# Mutating a minibinder against an AraC family ligand binding domain

The starting design was a 65-residue minibinder, modelled with a helix, a strand and its C-terminal tail lying against the target, an AraC family ligand binding domain-containing protein from Streptosporangiales.

Target sequence: MTGGEAARFWRSPGLPGVDLLKARYVTHRFSRHVHDGYAIGVILSGVEEFDYRGARHRAGTGNLVLVNPEHVHTGQAGEPGGWAYRMLYPSIEVMAGIAAEVTTGRGTPYFPEPVVSHPHATALLRAAHDAAEHGDDLASSTLARTAFGALLRHHADHRLTGRASAG

Starting binder: MRRFVLRVDEELLAENQEEIYFALYRFFRGDDDGVAVVIEPVPAGDGEVELRITVRPADAEDDFN

Computed backbone of the complex, before any changes:
């Protein structure tokens, strides 16, 4: 394991509108904060613990973290030794665009469960992130869009307000 | 490759890390989608942390696991 904490941020030409993060945190603690878009994370090792919408959650290896735009959350190590993850920060526009292709819902998709186990989407997102890191734009685009589509179909709430007439 | 160092208050960083990191990332990236920004916090003593920032080509190899 390479030394202490580090974070690497970038964008890929294959994933316009998506910021990428590769990080390992040991002792760091995030206070309350929000994002303009979605925060979608793959936990690669360790456990992340976070407060979200009045409850405490833990995400371990193989879990996906799904944080909606403008929702307050925290973050910290859930076990000694910290955690390592890969984050994708797709914009609202990116996710709404994919949702329109794979569902009949309109508006901003919402993920009611902040920690999910979806082995297929996890594998796709991990591979997409690796492809983006190595400049394979076609692979990163194909894998990420497929994974986002699966998450939107299976874990996003598109019928909370019904069709467009409901809001 | 460009390198920068900032010393920041440890408590300020702990309470605002994601906002600070994204602000630094957006600042150093600017309009150049071809760069990666790497941030490495190092304890500096006296309640401070040294942020070591490297701006490099996004497709360059690195040792970050």
């Amino acid at each position: 394991m390479t030394g202490g904490e580090a974070a690497r941020f970038w964008r890929s030409p294959g994933l316009p509108g998506v910021d990428l993060l590769k990080a390992r945190y040991v002792t760091h603690r995030f206070s309350r904060h929000v994002h303009d878009g979605y925060a979608i994370g793959v936990i690669l090792s360790g456990v992340e613990e976070f407060d979200y919408r009045g409850a405490r959650h833990r995400a371990g290896t193989g879990n996906l973290v799904l944080v909606n735009p403008e929702h307050v959350h925290t973050g910290q190590a859930g076990e000694p030794g910290g955690w390592a993850y890969r984050m994708l920060y797709p914009s609202i526009e990116v996710m709404a665009g994919i949702a329109a292709e794979v569902t009949t819902g309109r508006g901003t998709p919402y993920f009611p469960e902040p920690v999910v186990s979806h082995p297929h989407a996890t594998a796709l997102l991990r591979a997409a992130h690796d492809a983006a890191e190595h400049g394979d734009d076609l692979a990163s685009s194909t894998l990420a869009r497929t994974a986002f589509g699966a998450l939107l179909r299976h874990h996003a709430d598109h019928r909370l307000t019904g069709r467009a007439s409901a809001g | 490759m460009r390198r920068f160092v900032l010393r920041v208050d440890e408590e300020l960083l702990a309470e605002n890390q994601e906002e600070i990191y994204f602000a630094l990332y957006r600042f150093f990236r600017g309009d150049d989608d071809g760069v990666a920004v790497v941030i490495e916090p190092v304890p500096a003593g006296d309640g401070e942390v040294e942020l070591r920032i490297t701006v490099r080509p996004a497709d360059a190899e690195d040792d970050f696991n």

The binder's second strand paired with the target's backbone at Ala7 and Phe9. Its first helix set Tyr21, Phe22 and Tyr25 against the side chain of target Phe9, while its tail reached target Arg8 and Lys22.

All structures and binding changes described here were computed, not measured in the lab. Each step mutated the template, meaning the best design up to that point, and was compared with it.

## Step 1: E19L and R29H

In the binder's helix, Glu19 grazed target His33, while Arg29 formed a salt bridge with target Asp19 and lay against the like-charged target Arg11. With E19L and R29H in place, the binder was predicted to bind worse, and the pair was dropped.

His29 still touched Arg11 but lost the bridge, and Leu19 only brushed target Arg32. Binder Arg26 took up a bridge to Asp19, apparently without compensating, though neither mutation could be blamed alone.

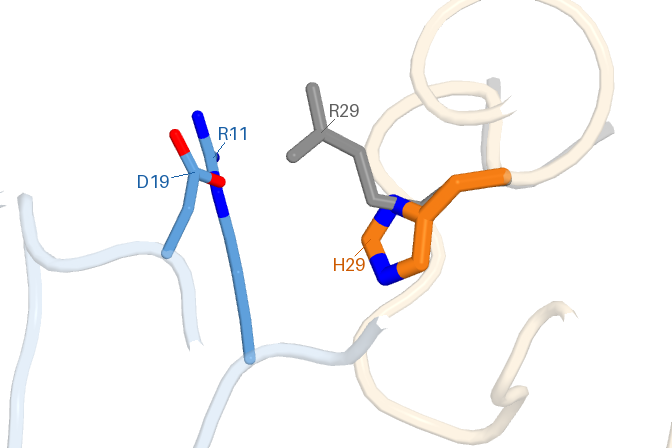
R29H near target Arg11 and Asp19, with the old side chain gray, the new one orange and target residues blue. Here and below, any dashes link polar atoms that lie close in one sampled model; the text counts only contacts that most of the models share.

## Step 2: R29E

This mutation reversed the charge of binder Arg29, which sat between target Arg11 and Asp19. The predicted outcome of R29E for target engagement was a loss, so Arg29 stayed.

Glu29 bridged to Arg11 but brought a negative charge close to Asp19. Pairing with Asp19 therefore seemed the more valuable role for this position.

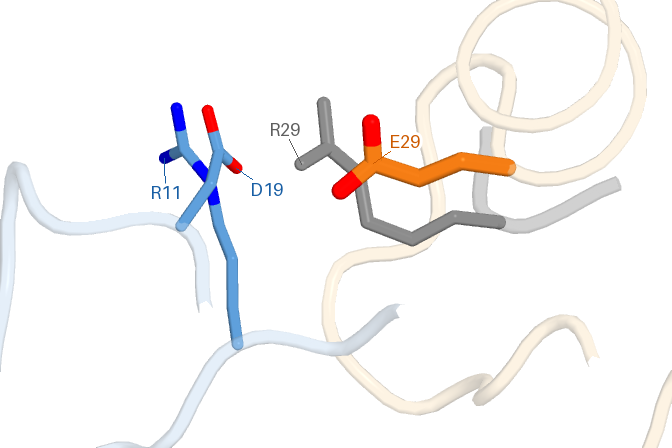
R29E with target Arg11 and Asp19.

## Step 3: E15R

Binder Glu15, in the helix, hydrogen-bonded to target Ser31 through its backbone. Variant E15R was predicted to roughly preserve affinity and was not adopted.

Arg15 also engaged Ser31 through its backbone, which probably explains why the side chain's charge mattered little.

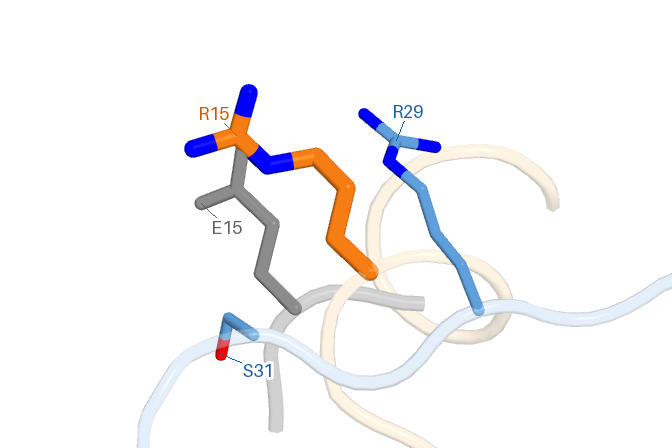
E15R with target Arg29 and Ser31.

## Step 4: P41Q and F64A

Binder Pro41 rested on target Glu5 from the strand. In the tail, Phe64 nestled among target Ala6, Ala7, Arg8, Lys22 and Ala23. Introducing P41Q and F64A lowered predicted binding, and both were discarded.

Gln41 only skimmed target Gly4 and Glu5, and Ala64 made no lasting contact. Removing the large ring was a plausible cause, although the proline change may have contributed.

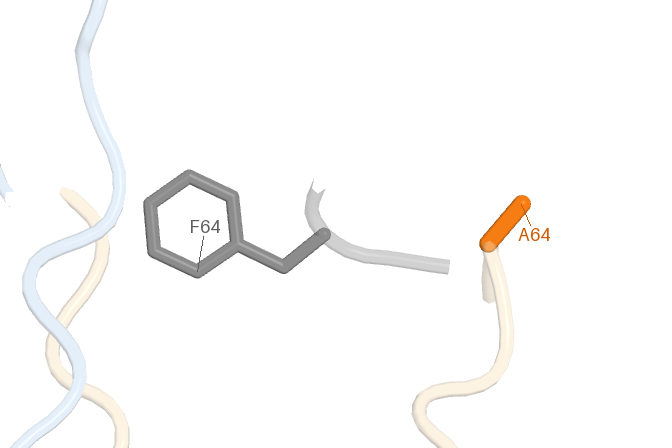
F64A, with the old binder laid onto the new pose and no target residue close enough to draw.

## Step 5: A60F

Binder Ala60, in the tail, had no steady contact with the target. When A60F was made, predicted binding stayed about level, and the template kept alanine.

Phe60 merely grazed target Arg8. A hydrophobic ring helps mainly when it can be buried, and this one seemed to find nowhere to settle.

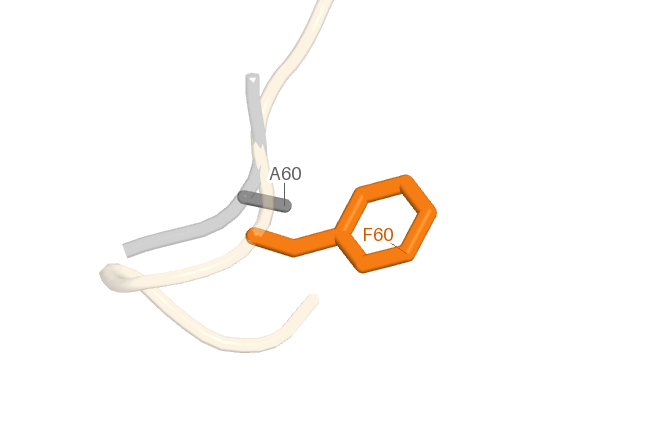
A60F, with no target residue close enough to draw.

## Step 6: N65E

The binder's last residue, Asn65, lightly touched target Lys22. For predicted binding, N65E was largely inconsequential, and it was left out.

Glu65 stayed at the fringe of Lys22 and formed no salt bridge, despite their opposite charges.

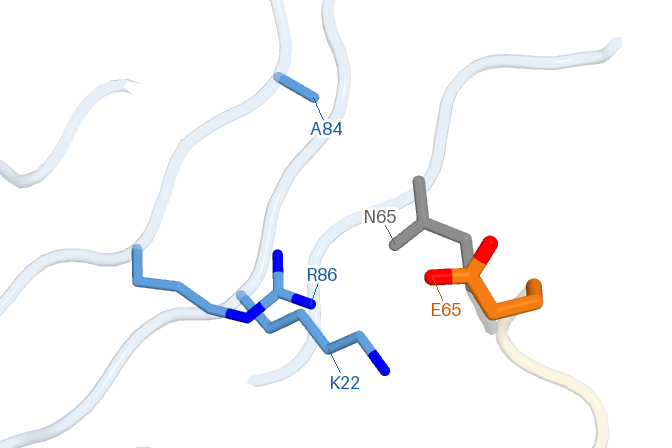
N65E with target Lys22, Ala84 and Arg86.

## Step 7: D59L

Binder Asp59 was another tail residue without a stable target contact. With D59L in place, the binder was expected to bind about as well as before, so the template stood.

Leu59 leaned on target Gly135, a loop residue that probably offered too little surface to matter.

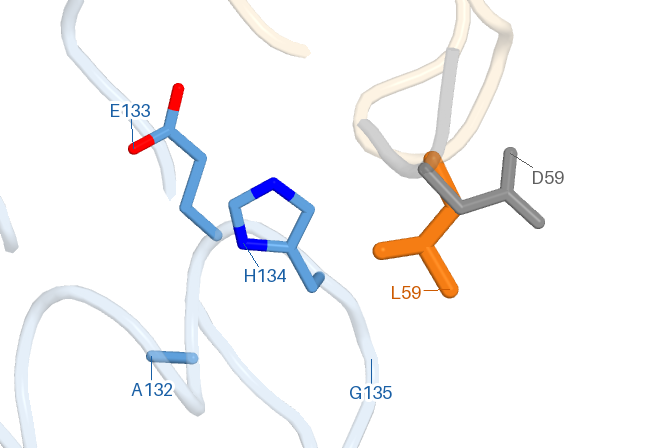
D59L with target Ala132, Glu133, His134 and Gly135.

## Step 8: Y25F

From the helix, binder Tyr25 pressed against target Phe9, Trp10 and Asp19, hydrogen-bonding to Asp19 and the Trp10 backbone. The computed outcome of Y25F was a loss of binding, and tyrosine was retained.

Phe25 kept the packing and also touched target Arg11, but the hydrogen bonds vanished. Since only a hydroxyl had been removed, those bonds very likely contributed to the interface.

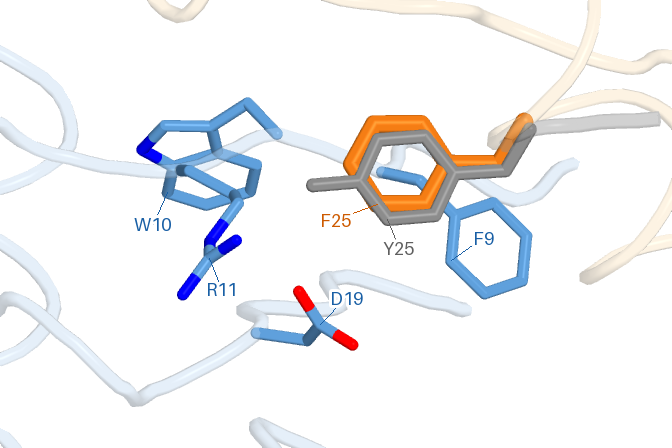
Y25F with target Phe9, Trp10, Arg11 and Asp19.

## Step 9: Q17E and V38W

Binder Gln17, in the helix, hydrogen-bonded to target His28 and touched target Phe30, while Val38 in the strand lay on target Arg8. The Q17E/V38W variant was predicted to lower affinity sharply and was rejected.

Both new residues kept the old partners, and binder Phe64 lost touch with target Ala7. These contacts did not explain so large a drop or show which mutation caused it.

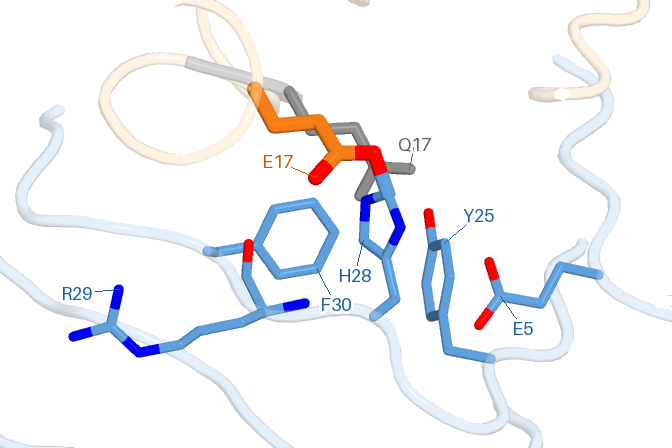
Q17E with target Glu5, Tyr25, His28, Arg29 and Phe30.

## Step 10: L13G and Y25F

Binder Leu13, in the helix, made no steady target contact, whereas Tyr25 bonded to target Trp10 and Asp19. Introducing L13G and Y25F reduced modelled binding, and neither was kept.

Gly13 made no steady contact either, and Phe25 again packed without hydrogen bonds. Glycine can destabilize helices, but the missing hydroxyl could have accounted for the result, as in step 8.

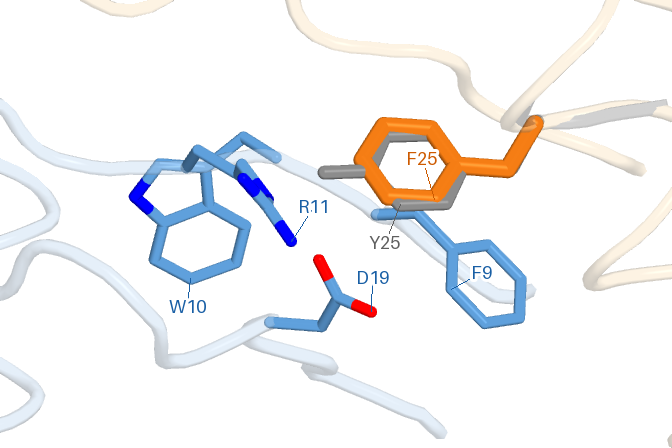
Y25F with target Phe9, Trp10, Arg11 and Asp19.

## Step 11: E15Q and Y25I

Binder Glu15 held target Ser31 by a backbone bond, and Tyr25 spanned target Phe9, Trp10 and Asp19. When E15Q and Y25I were made, predicted binding fell steeply, leaving the template unchanged.

The variant could not be placed reliably on the target. Position 15 had tolerated arginine, so suspicion fell on Ile25, which lacked both ring and hydroxyl.

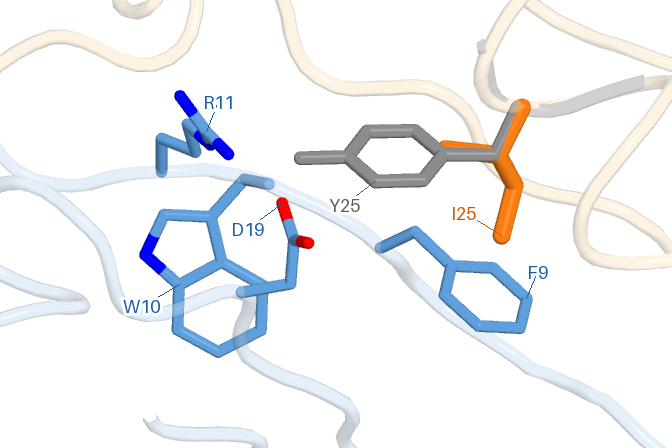
Y25I, with the variant laid onto the earlier design's pose beside target Phe9, Trp10, Arg11 and Asp19.

## Step 12: N65D

Binder Asn65, at the edge of target Lys22, was replaced by its acidic counterpart. For predicted binding, N65D made little difference and was not carried forward.

Asp65 formed a salt bridge with Lys22 but also approached the negative target Glu133. The effects may have cancelled, or a bridge at the chain's end may simply have been worth little.

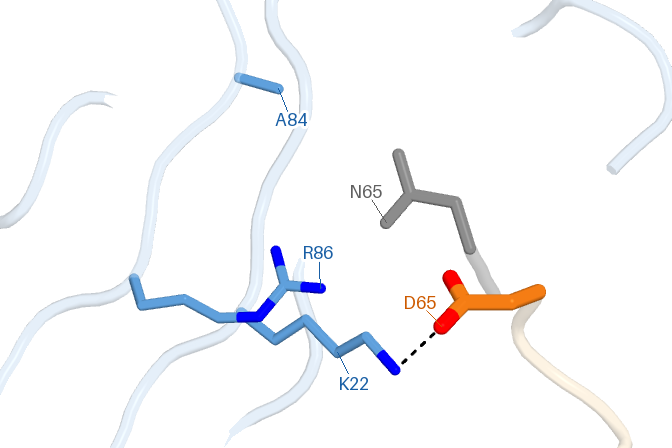
N65D with target Lys22, Ala84 and Arg86.

## Step 13: F22L and Y25L

Binder Phe22 lay against target Phe9 and Tyr89. One helical turn away, Tyr25 shared Phe9 and bonded to target Trp10 and Asp19. With F22L and Y25L in place, the binder was predicted to bind far worse, and the pair was set aside.

No dependable binding pose emerged. Leucines were probably poor substitutes for flat rings around Phe9, and the tyrosine hydroxyl was gone too, but these effects could not be separated.

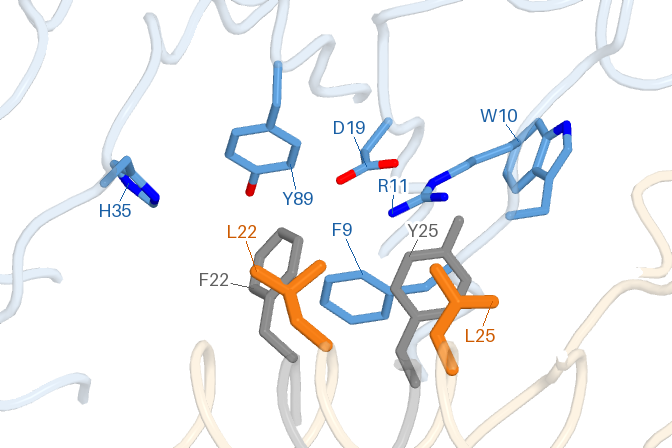
F22L and Y25L with target Phe9, Trp10, Arg11, Asp19, His35 and Tyr89.

## Step 14: E61P and D62T

In the binder's tail, Glu61 had no consistent partner and Asp62 formed a salt bridge with target Arg8. The predicted outcome of E61P and D62T was an improvement, and this variant became the template.

Pro61 settled against target Glu133 and His134. Thr62 hydrogen-bonded to Arg8 and, through its backbone, to target Lys22 and Glu133, while binder Ala60 gained a backbone bond to Arg8. Proline may have stiffened the tail, and shedding negative charge may have eased its approach to Glu133. The credit belonged to the pair.

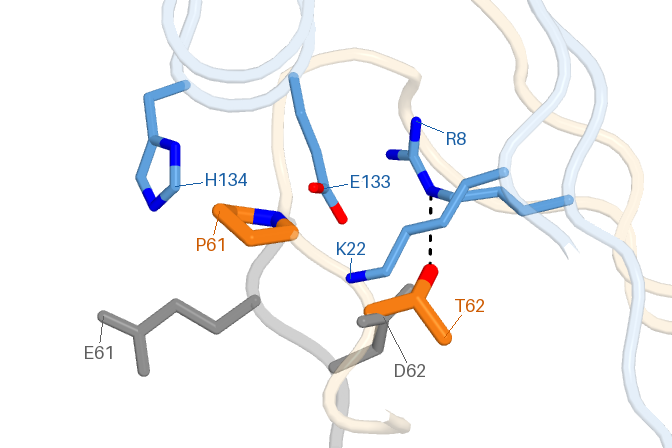
E61P and D62T with target Arg8, Lys22, Glu133 and His134.

## Step 15: F22Y

This mutation added a hydroxyl to binder Phe22, the ring touching target Phe9 and Tyr89. Variant F22Y was computed to lower affinity and was not kept.

Tyr22 hydrogen-bonded to target Asp19 but left Tyr89, and binder Thr62 lost its bonds to target Arg8 and Lys22. Satisfying the hydroxyl may have drawn the ring out of a better packing position.

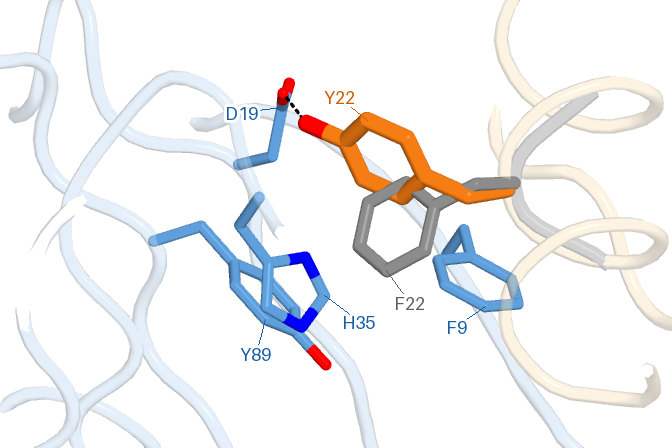
F22Y with target Phe9, Asp19, His35 and Tyr89.

## Step 16: I39N and E40N

In the binder's strand, Ile39 paired with the backbone of target Ala7 and touched target Phe9, while Glu40 skimmed target Glu5 and Ala6. Introducing I39N and E40N greatly lowered predicted binding, so the template stood.

The variant had no trustworthy pose. Asparagine is polar and favors strands less than isoleucine, so the mutations may have weakened both the pairing and the cover over Phe9.

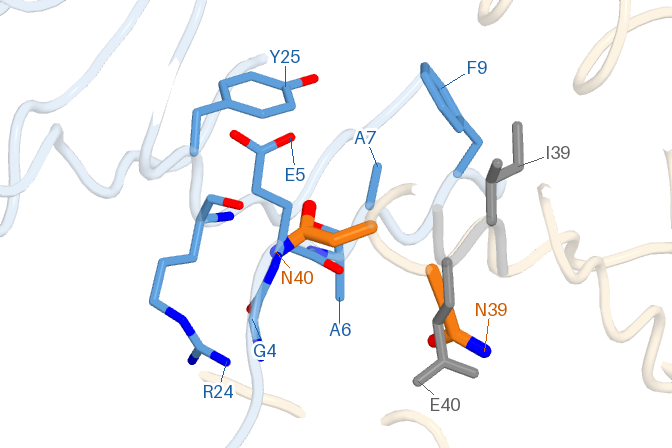
I39N and E40N, with the variant laid onto the earlier design's pose beside target residues including Glu5, Ala6, Ala7 and Phe9.

## Step 17: I39F and F64A

Binder Ile39 contacted target Ala7 and Phe9, and Phe64 occupied the patch around target Ala6, Arg8 and Lys22. When I39F and F64A were made, modelled binding dropped heavily, and both were discarded.

Phe39 preserved the isoleucine's contacts, whereas Ala64 came away from the target and binder Ala60 lost its bond to Arg8. Together with step 4, this suggested that Phe64 anchored the tail, though crowding by Phe39 remained possible.

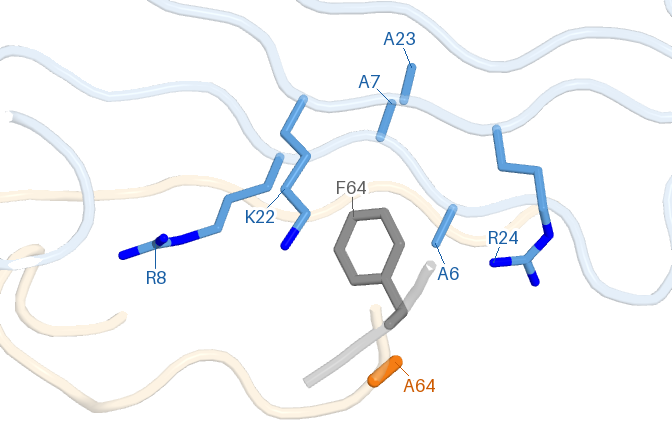
F64A with target Ala6, Ala7, Arg8, Lys22, Ala23 and Arg24.

## Step 18: A14R and R29F

In the binder's helix, Ala14 lightly met the target loop from Arg29 to Ser31, and the binder's own Arg29 bridged to target Asp19. For predicted binding, A14R with R29F was very harmful, and neither was adopted.

Arg14 lay against target His28, while Phe29 touched target Arg11 without bridging to Asp19. Binder Thr62 also lost its bonds to target Arg8 and Lys22. The missing bridge echoed steps 1 and 2, but the bulk of Arg14 may have added to the cost.

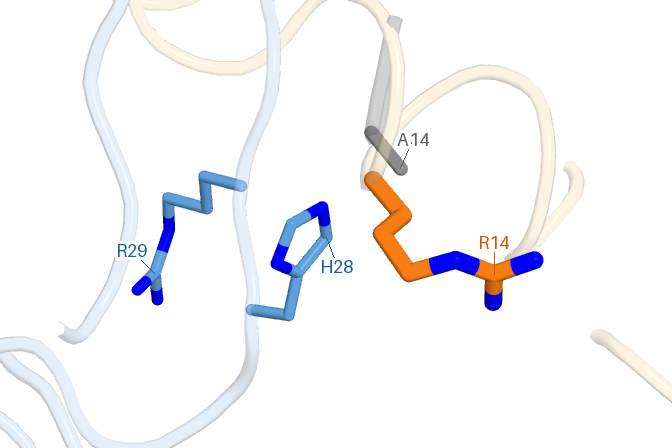
A14R with target His28 and Arg29.

## Step 19: F22W

Binder Phe22, resting on target Phe9 and Tyr89, was exchanged for a larger aromatic residue. With F22W in place, the binder was predicted to bind better, and this became the template.

Trp22 reached target Asp19 while keeping both Phe9 and Tyr89. Unlike tyrosine, its broader ring system apparently extended the packing without giving up the original seat.

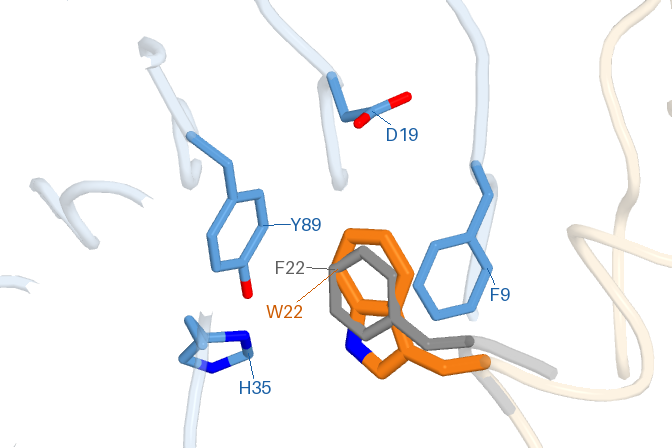
F22W with target Phe9, Asp19, His35 and Tyr89.

## The resulting design

The best design carried F22W, E61P and D62T. It had a confidently modelled interface and was predicted to bind far better than the start.

Final binder: MRRFVLRVDEELLAENQEEIYWALYRFFRGDDDGVAVVIEPVPAGDGEVELRITVRPADAPTDFN

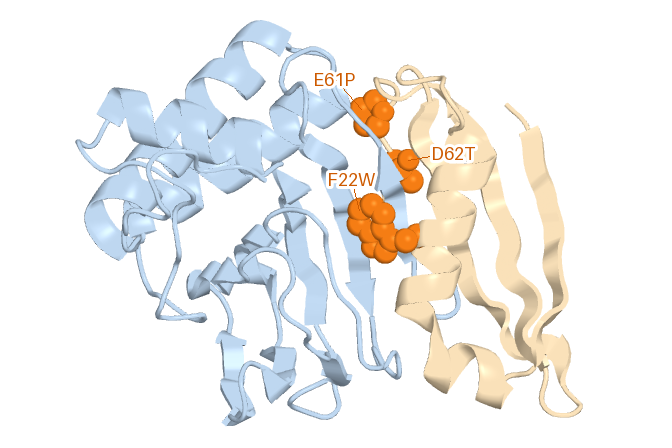
The final complex, with the target pale blue, the binder pale orange and side chains that differ from the start as orange spheres.

## What this target wants from a binder

The predictions favored aromatic packing around target Phe9, with tryptophan at binder position 22 and tyrosine at 25, whose hydroxyl bonded to target Trp10 and Asp19. Arginine at binder position 29 was preferred for its bridge to Asp19, despite the nearby target Arg11. Alongside the helix, the better designs kept binder Val37 and Ile39 paired with the target's strand.

In the tail, the predictions favored Pro61 and Thr62 together, reaching target Glu133 and Arg8, and a large ring at 64 beside target Lys22. The substitutions tried singly at binder positions 15, 59, 60 and 65 made little predicted difference.

The changes to avoid, by these predictions, were losing the hydroxyl at binder position 25, placing tyrosine at 22 and giving up the positive charge at 29. Aliphatic replacements for the helix's rings, asparagines in the strand, alanine at 64 and Q17E with V38W were also disfavored, though only in paired mutations. A new hydrogen bond or salt bridge did not guarantee a predicted gain; what the change displaced seemed to matter as much.